Mutating a minibinder against a Tessaracoccus glutaredoxin family protein

The starting design is a helical minibinder of 78 residues that sits against a glutaredoxin family protein from Tessaracoccus, covering several loops and part of a helix. All structures and changes in binding described here come from computation, not from experiment.

Target sequence: MAPAARVRLLTRSGCHLCEDAERIVQRTCQARGATYALVDVDSDEALKAEFSDHVPVLIIDDVVRSYWFVDEAALANWL

Starting binder sequence: SSEPERIAYEFLKEIFRAEGVETASEVHEKYRDRLEDPEVIEAVARFFKDDFSPRTIERFRELMGEDGEEFFEFMRAN

A model of the two together, with the target as the first chain:
Amino acid sequence: MAPAARVRLLTRSGCHLCEDAERIVQRTCQARGATYALVDVDSDEALKAEFSDHVPVLIIDDVVRSYWFVDEAALANWL
Amino acid sequence: SSEPERIAYEFLKEIFRAEGVETASEVHEKYRDRLEDPEVIEAVARFFKDDFSPRTIERFRELMGEDGEEFFEFMRAN
Repeated sequence: MAPAARVRLLTRSGCHLCEDAERIVQRTCQARGATYALVDVDSDEALKAEFSDHVPVLIIDDVVRSYWFVDEAALANWL
Repeated sequence: SSEPERIAYEFLKEIFRAEGVETASEVHEKYRDRLEDPEVIEAVARFFKDDFSPRTIERFRELMGEDGEEFFEFMRAN
């Protein structure tokens, strides 16, 4: 079993932009042999308070890397 | 997603990655022909309507400057 995923994508139910971001994250992680986890921002009050207006949020190794949009080349470079 | 939606996503992504108004203007110009397609404009408008928070819209205006005001007026007309 791999350790906890380096890549977290904070999302919300019914978020169309989140669907687009996940496609990019899934594709890029697969190409680089990395894993990712989806985190429902509304399931954690601290995440909701901090990130509700910024979803989807890309977090890599506990560092926020982007809000709203995921750039495939940039993600690949951080992996 | 559809080709117009993909184009809209990439356009907005490049705008939000811009480091200032001049760079955002270059992105807007790069996409100018594709943004004449009504389906692409509708896809951009849907992102604004369905996905953008007030904070996201504020950021878009900051990045686009005068071009953003014209862009919002264009979208309202459609």

Helix 1 of the binder supplies much of the interface. Its Y9, L12, K13 and F16 gather around target F69, while its K13 and R17 form salt bridges with target D71. From helix 3, binder F47 rests on target L17, and binder D51 hydrogen-bonds to the backbone of target H16 and L17. In the following loop, binder F52 meets target F69, and in helix 4, binder T56 and R59 lie against target W68.

Every mutation is in the binder. Each mutant is built on and compared with the baseline, the best design so far, which is initially the starting design.

Mutant 1. R17L+F47G replaces the arginine that pairs with target D71 and the phenylalanine that rests on target L17. Computed binding goes down sharply, and no reliable pose emerges. Glycine removes a hydrophobic contact and tends to loosen helices, which makes F47G a plausible cause, but this pair alone cannot separate the two mutations.

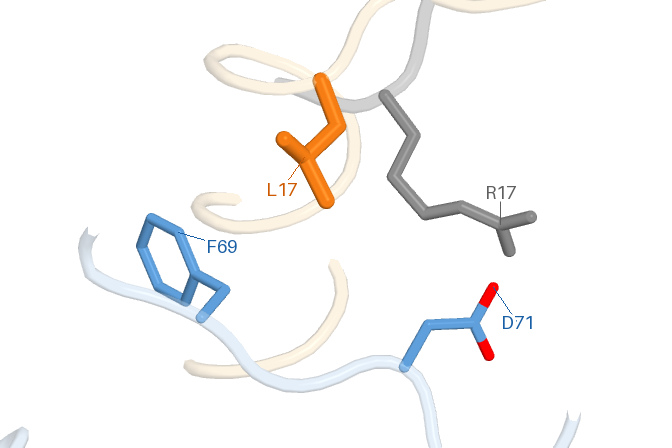
R17L beside target F69 and D71, with the old side chain in gray, the new one in orange and target residues in blue. Dashes in these pictures mark polar contacts in a single prediction; the description keeps to bonds found in a majority of the models.

Mutant 2. K13Y puts an aromatic ring in place of the lysine that lies against target F69 and forms a salt bridge with target D71. The mutation is predicted to be strongly deleterious. The binder's placement becomes uncertain, so new contacts cannot be read. A rigid, bulky ring may fit poorly where a flexible, positive chain runs alongside an aspartate.

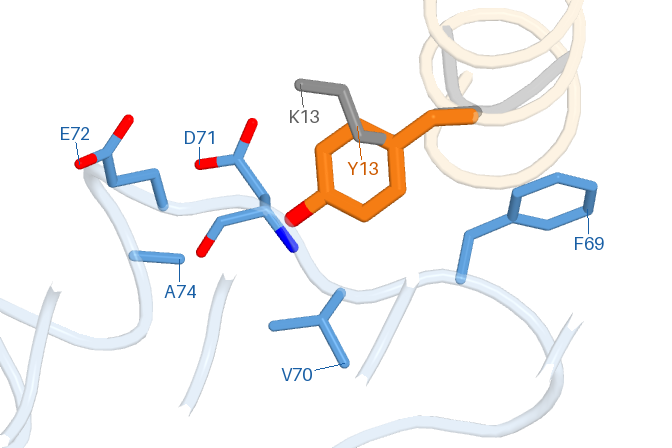
K13Y overlaid on the baseline pose, near target F69, V70 and D71.

Mutant 3. Y9A trims a helix 1 tyrosine that touches target L17, D20, I24 and F69 and hydrogen-bonds to the backbone of target V70. The result is a much poorer predicted binder, without a dependable pose. Alanine suits a helix well, so the likely cost is the space left empty between the target's helix and its F69 loop.

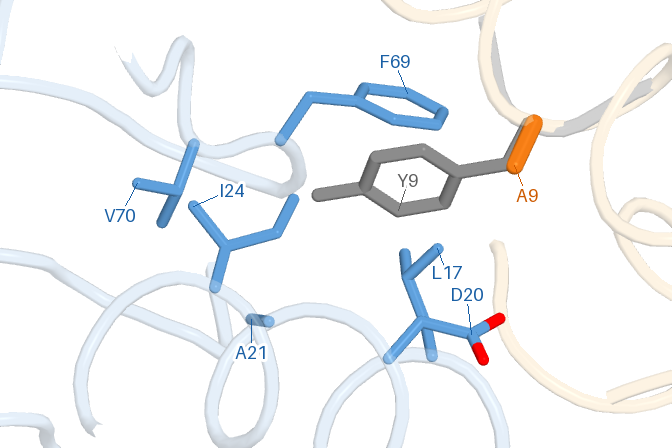
Y9A overlaid on the baseline pose, among target L17, D20, I24, F69 and V70.

Mutant 4. K13Q+R59Y exchanges two positive residues, the lysine beside target F69 and D71 and the helix 4 arginine against target W68. Computed binding goes down, and the arrangement of the complex is left in doubt. Losing positive charge near an acidic surface may be the cause, though either mutation could be responsible.

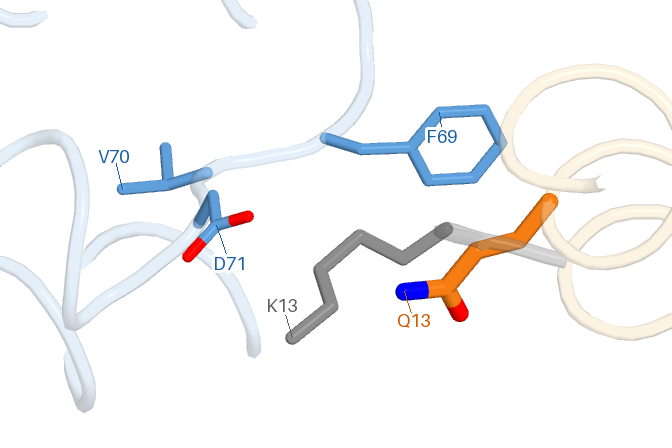
K13Q with target F69, V70 and D71.

Mutant 5. E5L+K13N removes a helix 1 glutamate close to the like-charged target D20 and shortens the lysine that reaches target F69 and D71. The pair is predicted to be highly deleterious, and it yields no trustworthy pose. Any relief of repulsion is apparently outweighed, perhaps because asparagine lacks the reach and charge of lysine, although the leucine is not tested separately.

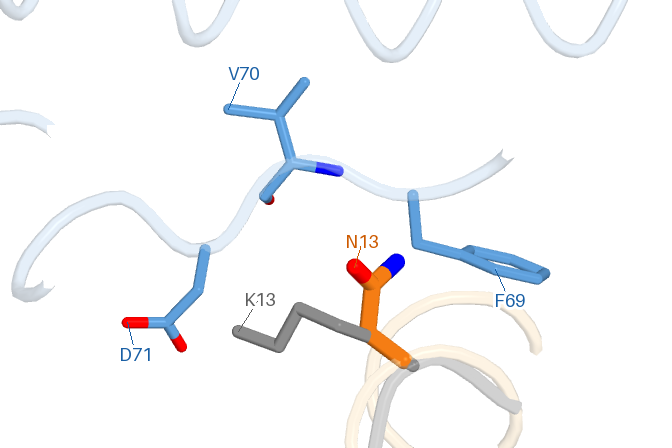
K13N superimposed on the baseline pose, with target F69, V70 and D71.

Mutant 6. R17N+T56G changes the arginine paired with target D71 and the threonine that touches and hydrogen-bonds to target W68. The combination is predicted to be neutral, and the baseline stays. Both new residues only graze those partners. Binder K13 also loses its salt bridge, and binder Y9 and D51 lose their hydrogen bonds to target V70 and L17, respectively. The contacts do not explain why these losses cost so little.

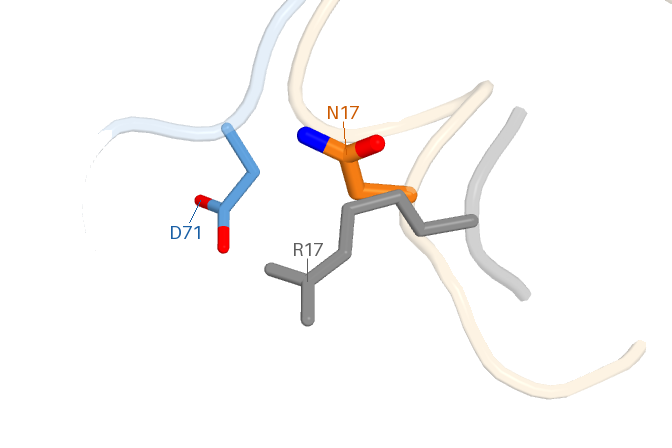
R17N next to target D71.

Mutant 7. R17E reverses the charge of the helix 1 residue that forms a salt bridge with target D71. This mutant is a poorer predicted binder and cannot be placed with confidence. Since an uncharged asparagine is tolerated here in mutant 6, repulsion between glutamate and aspartate is a likelier explanation than the missing salt bridge alone.

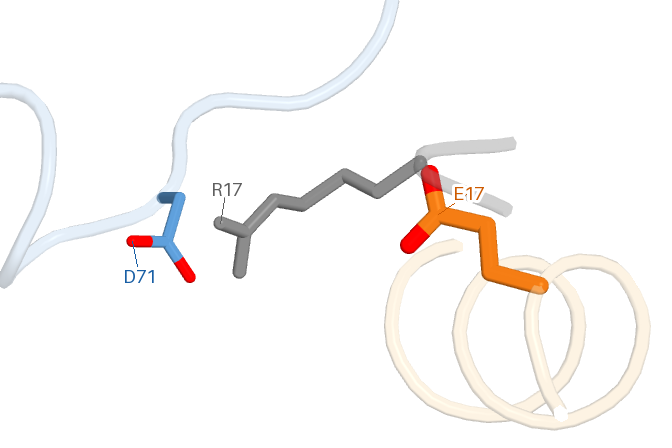
R17E laid onto the baseline pose, next to target D71.

Mutant 8. S1Y+Y9M alters the N-terminal serine, which just brushes target D20 and R23, and the tyrosine seated among target L17, D20, I24 and F69. Computed binding falls, leaving no well-defined pose. Methionine is hydrophobic but offers neither a flat ring nor a hydroxyl. That probably matters more than the change at the terminus, though the two are not separated.

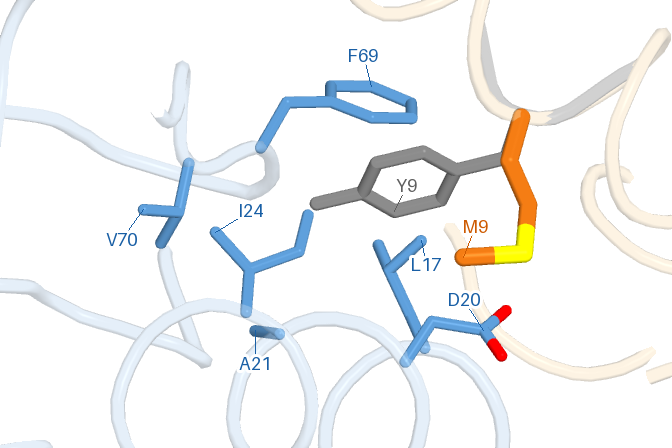
Y9M overlaid on the baseline pose, among target L17, D20, I24 and F69.

Mutant 9. T56R+E66K replaces the threonine hydrogen-bonded to target W68 and a loop glutamate with no lasting target contact. Together they are predicted to be deleterious, and the pose is too uncertain to interpret. Arginine may be too large for the space beside the tryptophan, but an indirect effect of E66K cannot be excluded.

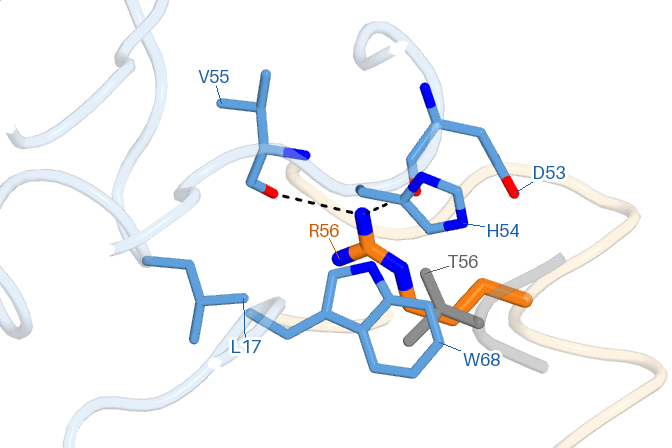
T56R with target D53, H54, V55 and W68.

Mutant 10. Y9P+R17N substitutes the tyrosine that spans target L17 to F69 and the arginine paired with target D71. Computed binding drops steeply, with no convincing placement of the binder. R17N is also part of the neutral mutant 6, so suspicion falls on the proline, which removes the ring and is likely to distort helix 1.

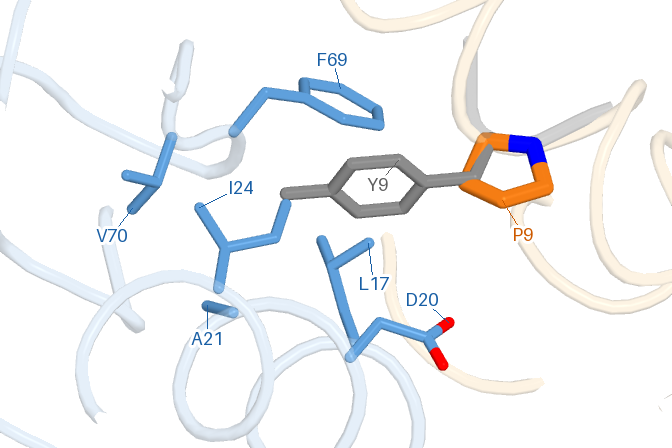
Y9P superimposed on the baseline pose, among target L17, D20, I24 and F69.

Mutant 11. R17L+T56G replaces the arginine at target D71 and the threonine at target W68. This is a much better predicted binder, and it becomes the baseline. The new leucine lies against target F69 and D71, the glycine scarcely reaches target W68, and binder F52 gains contact with that tryptophan. Meanwhile binder K13 loses its salt bridge, and binder Y9 loses its contact with target I24 and its hydrogen bond to target V70. Mutant 6 differs only in having asparagine at binder position 17, so leucine accounts for the advantage over it, probably by covering target F69 with nonpolar surface. What T56G itself contributes remains unknown.

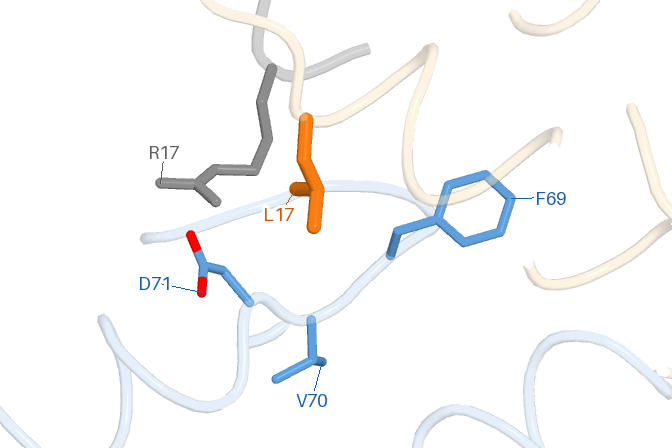
R17L with target F69, V70 and D71.

Mutant 12. L12F+D51N enlarges a helix 1 leucine on target F69 and neutralizes the aspartate that sits against target H16 and L17, bonded to the H16 backbone. Computed binding goes down. Binder F12 still meets target F69, but binder N51 keeps only the contact with target L17. New contacts from binder F47 to target F69 and binder R55 to target H54 do not compensate. A carboxylate is a good partner for backbone NH groups, so its loss is a plausible cause, though the larger ring may contribute.

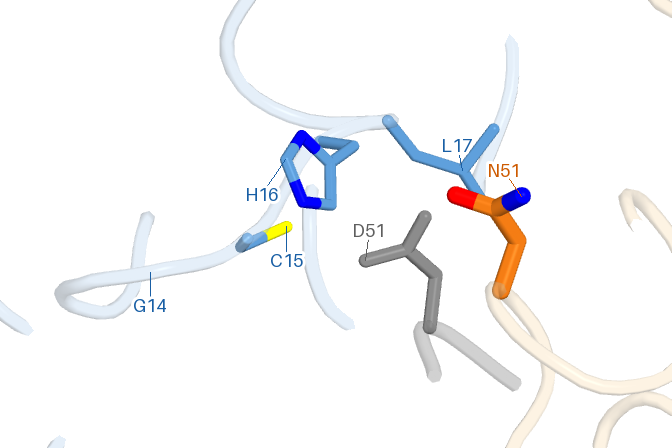
D51N beside target G14, C15, H16 and L17.

Mutant 13. E10N+F52L changes a helix 1 glutamate with no persistent target contact and the loop phenylalanine that now touches target L17, W68 and F69. The pair is predicted to be beneficial, and both mutations are carried forward. Binder N10 likewise has no steady partner, while binder L52 keeps target L17 and W68 but gives up F69. The contacts offer no clear explanation. Leucine may fit more easily, or removing a negative charge may help against an acidic target.

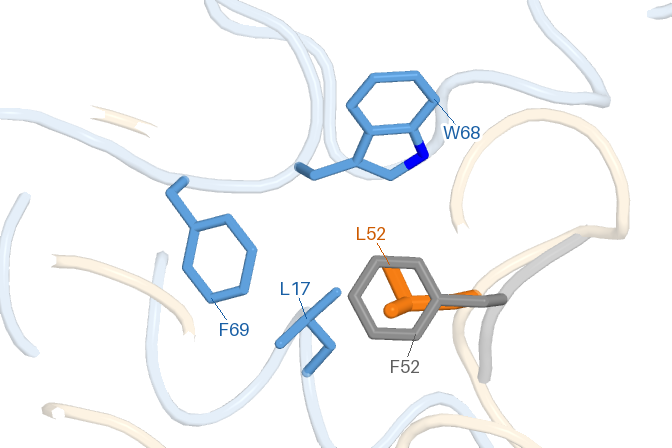
F52L among target L17, W68 and F69.

Mutant 14. L17F places a ring at binder position 17, where the leucine in the current baseline touches only target D71. Computed binding goes up, making this the new baseline. The phenylalanine lies across target F69, V70 and D71. Binder Y9 regains its hydrogen bond to the target V70 backbone, and binder K13 gains contact with target V70 and D71. The broader side chain probably covers this loop more fully and helps seat helix 1.

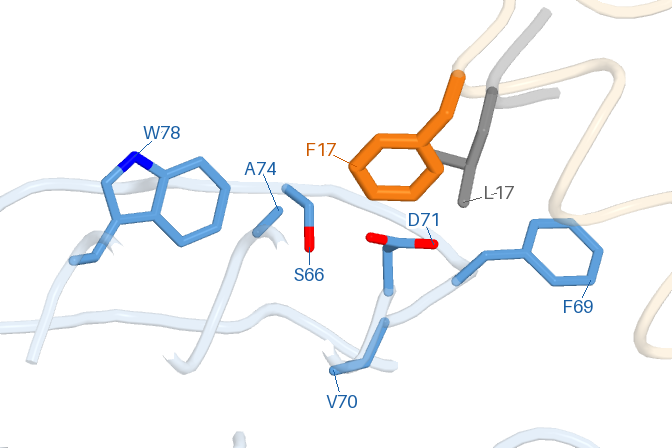
L17F with target F69, V70, D71, A74 and W78.

Mutant 15. Y9G+D51T changes two residues that hydrogen-bond to the target backbone, the tyrosine at target V70 and the aspartate at target H16 and L17. The mutant is a far poorer predicted binder, with no credible pose. The likely reason is that two separate anchors weaken at once, with glycine also giving up all the packing of the ring, but their shares cannot be assigned.

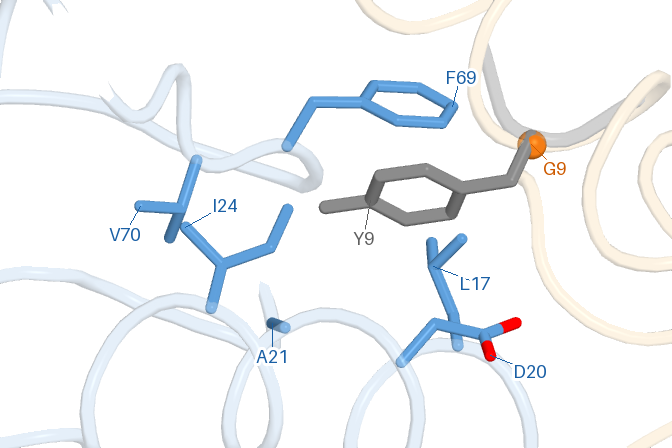
Y9G laid onto the baseline pose, among target L17, D20, I24, F69 and V70.

Mutant 16. R55K swaps one positive residue for another in helix 4, where the arginine leans on target H54 and W68. Computed binding is essentially unchanged, and the baseline keeps its arginine. The lysine touches target D53 instead, which suggests that this position can trade partners at little cost, at least while it stays long and positive.

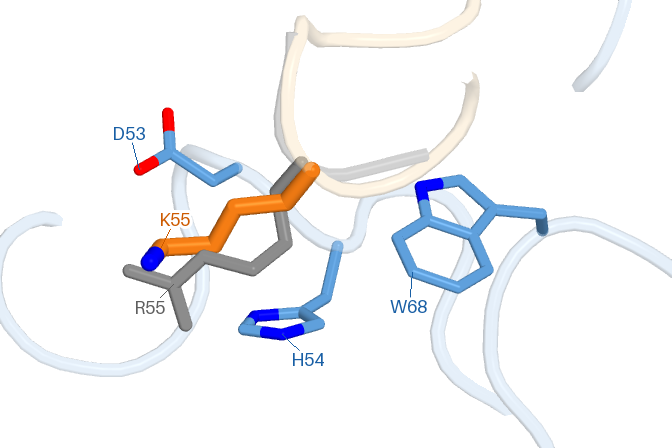
R55K near target D53, H54 and W68.

Mutant 17. L12I+F17L replaces the leucine on target F69 with its isomer and returns the phenylalanine on target F69, V70 and D71 to leucine. The combination is predicted to be strongly deleterious. Both new residues touch target F69, but binder position 17 loses target V70. Binder Y9 leaves target L17 and I24 and hydrogen-bonds to target D20. A new hydrogen bond from binder D51 to target H16 does not offset this, nor does the separation of binder E5 from target D20. The drop exceeds the gain in mutant 14, which hints that the beta-branched isoleucine adds a cost, perhaps by displacing binder Y9.

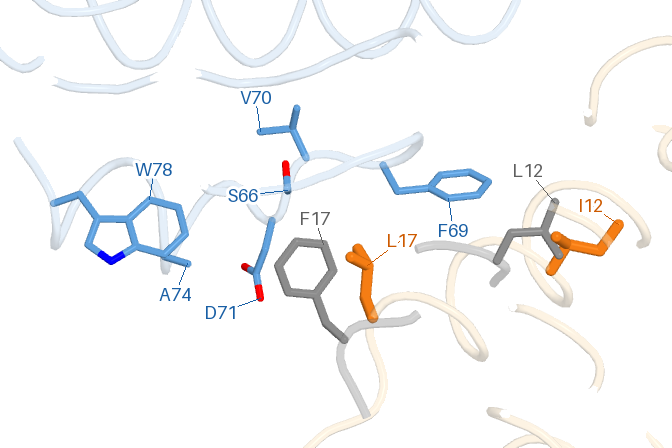
F17L and L12I with target F69, V70, D71, A74 and W78.

Mutant 18. K13N+F47Y shortens the lysine that runs along target F69 and V70 to pair with D71, and adds a hydroxyl to the ring on target L17. Computed binding declines. Binder N13 touches target F69 and hydrogen-bonds to the target V70 backbone, while binder Y9 loses its own bond there and the salt bridge disappears. Binder Y47 stays on target L17 and bonds to target D20. The new hydrogen bonds seem not to replace what lysine provides, in line with the other mutants at binder position 13, although F47Y may share the cost.

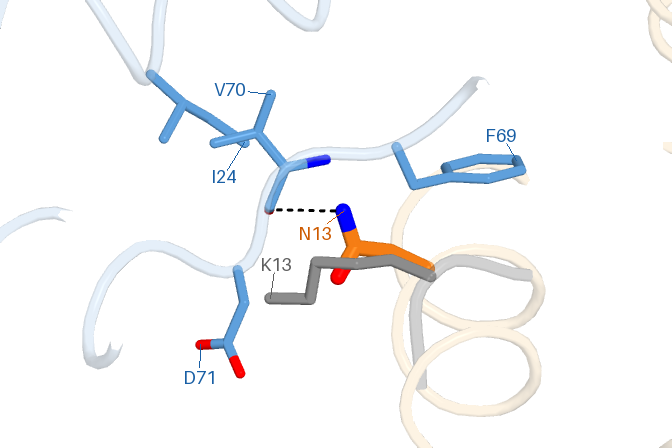
K13N with target I24, F69, V70 and D71.

Mutant 19. S1D+D51T changes the terminal serine that skims target D20 and R23 and the aspartate bonded to the backbone of target H16 and L17. Computed binding goes down by a large margin. Binder D1 forms a salt bridge with target R23 but also approaches the like-charged target D20. Binder T51 touches target L17 and makes neither backbone hydrogen bond. As the effects at the terminus may roughly cancel, the lost bonds are the likelier cause.

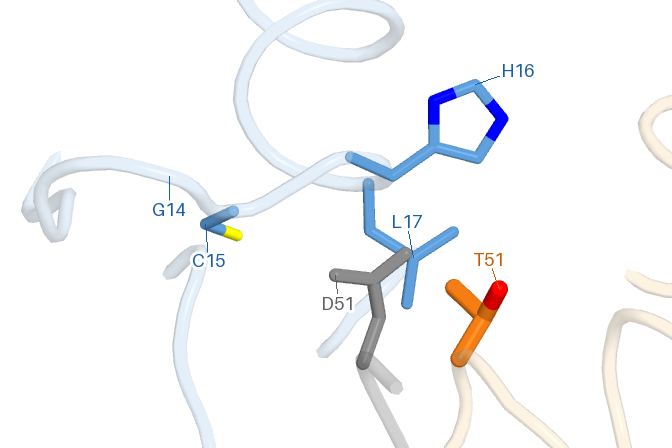
D51T beside target G14, C15, H16 and L17.

The best design overall is mutant 14, which carries E10N+R17F+F52L+T56G relative to the start. It is a much better predicted binder than the starting design, and its interface is modelled with confidence.

Final binder sequence: SSEPERIAYNFLKEIFFAEGVETASEVHEKYRDRLEDPEVIEAVARFFKDDLSPRGIERFRELMGEDGEEFFEFMRAN

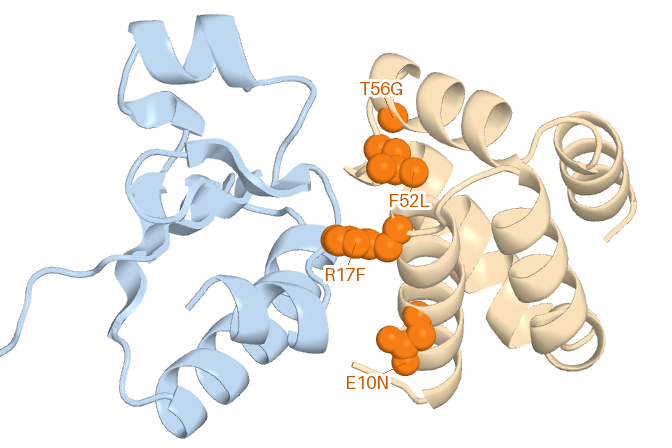
The whole final complex, with the target in pale blue, the binder in pale orange and the side chains that differ from the start as orange spheres.

The predictions favor a binder that surrounds target F69 and its loop with large, mostly hydrophobic side chains from helix 1. Binder position 9 calls for tyrosine, whose ring spans target L17, I24 and F69 and whose hydroxyl can reach the target V70 backbone. At binder position 17, phenylalanine is preferred to leucine and leucine to asparagine, so covering the loop appears to matter more there than pairing with target D71. That pairing is best left to a long, positive lysine at binder position 13. Binder L12 and F16 complete the cluster, though F16 is never varied.

At the target's H16 and L17, the predictions favor aspartate at binder position 51 to accept backbone hydrogen bonds, with binder F47 packed alongside. Near target W68, the best design has leucine at binder position 52, glycine at 56 and arginines at 55 and 59, with lysine serving about equally at 55. Apart from that last exchange, the evidence in these two regions comes from paired mutations and is less certain.

The changes to avoid in the binder are those that accompany lower computed binding: a smaller or nonaromatic residue at position 9, replacement of the lysine at 13, a negative charge at 17, and asparagine or threonine at 51. More tentatively, the same holds for isoleucine or phenylalanine at 12, glycine at 47 and arginine at 56.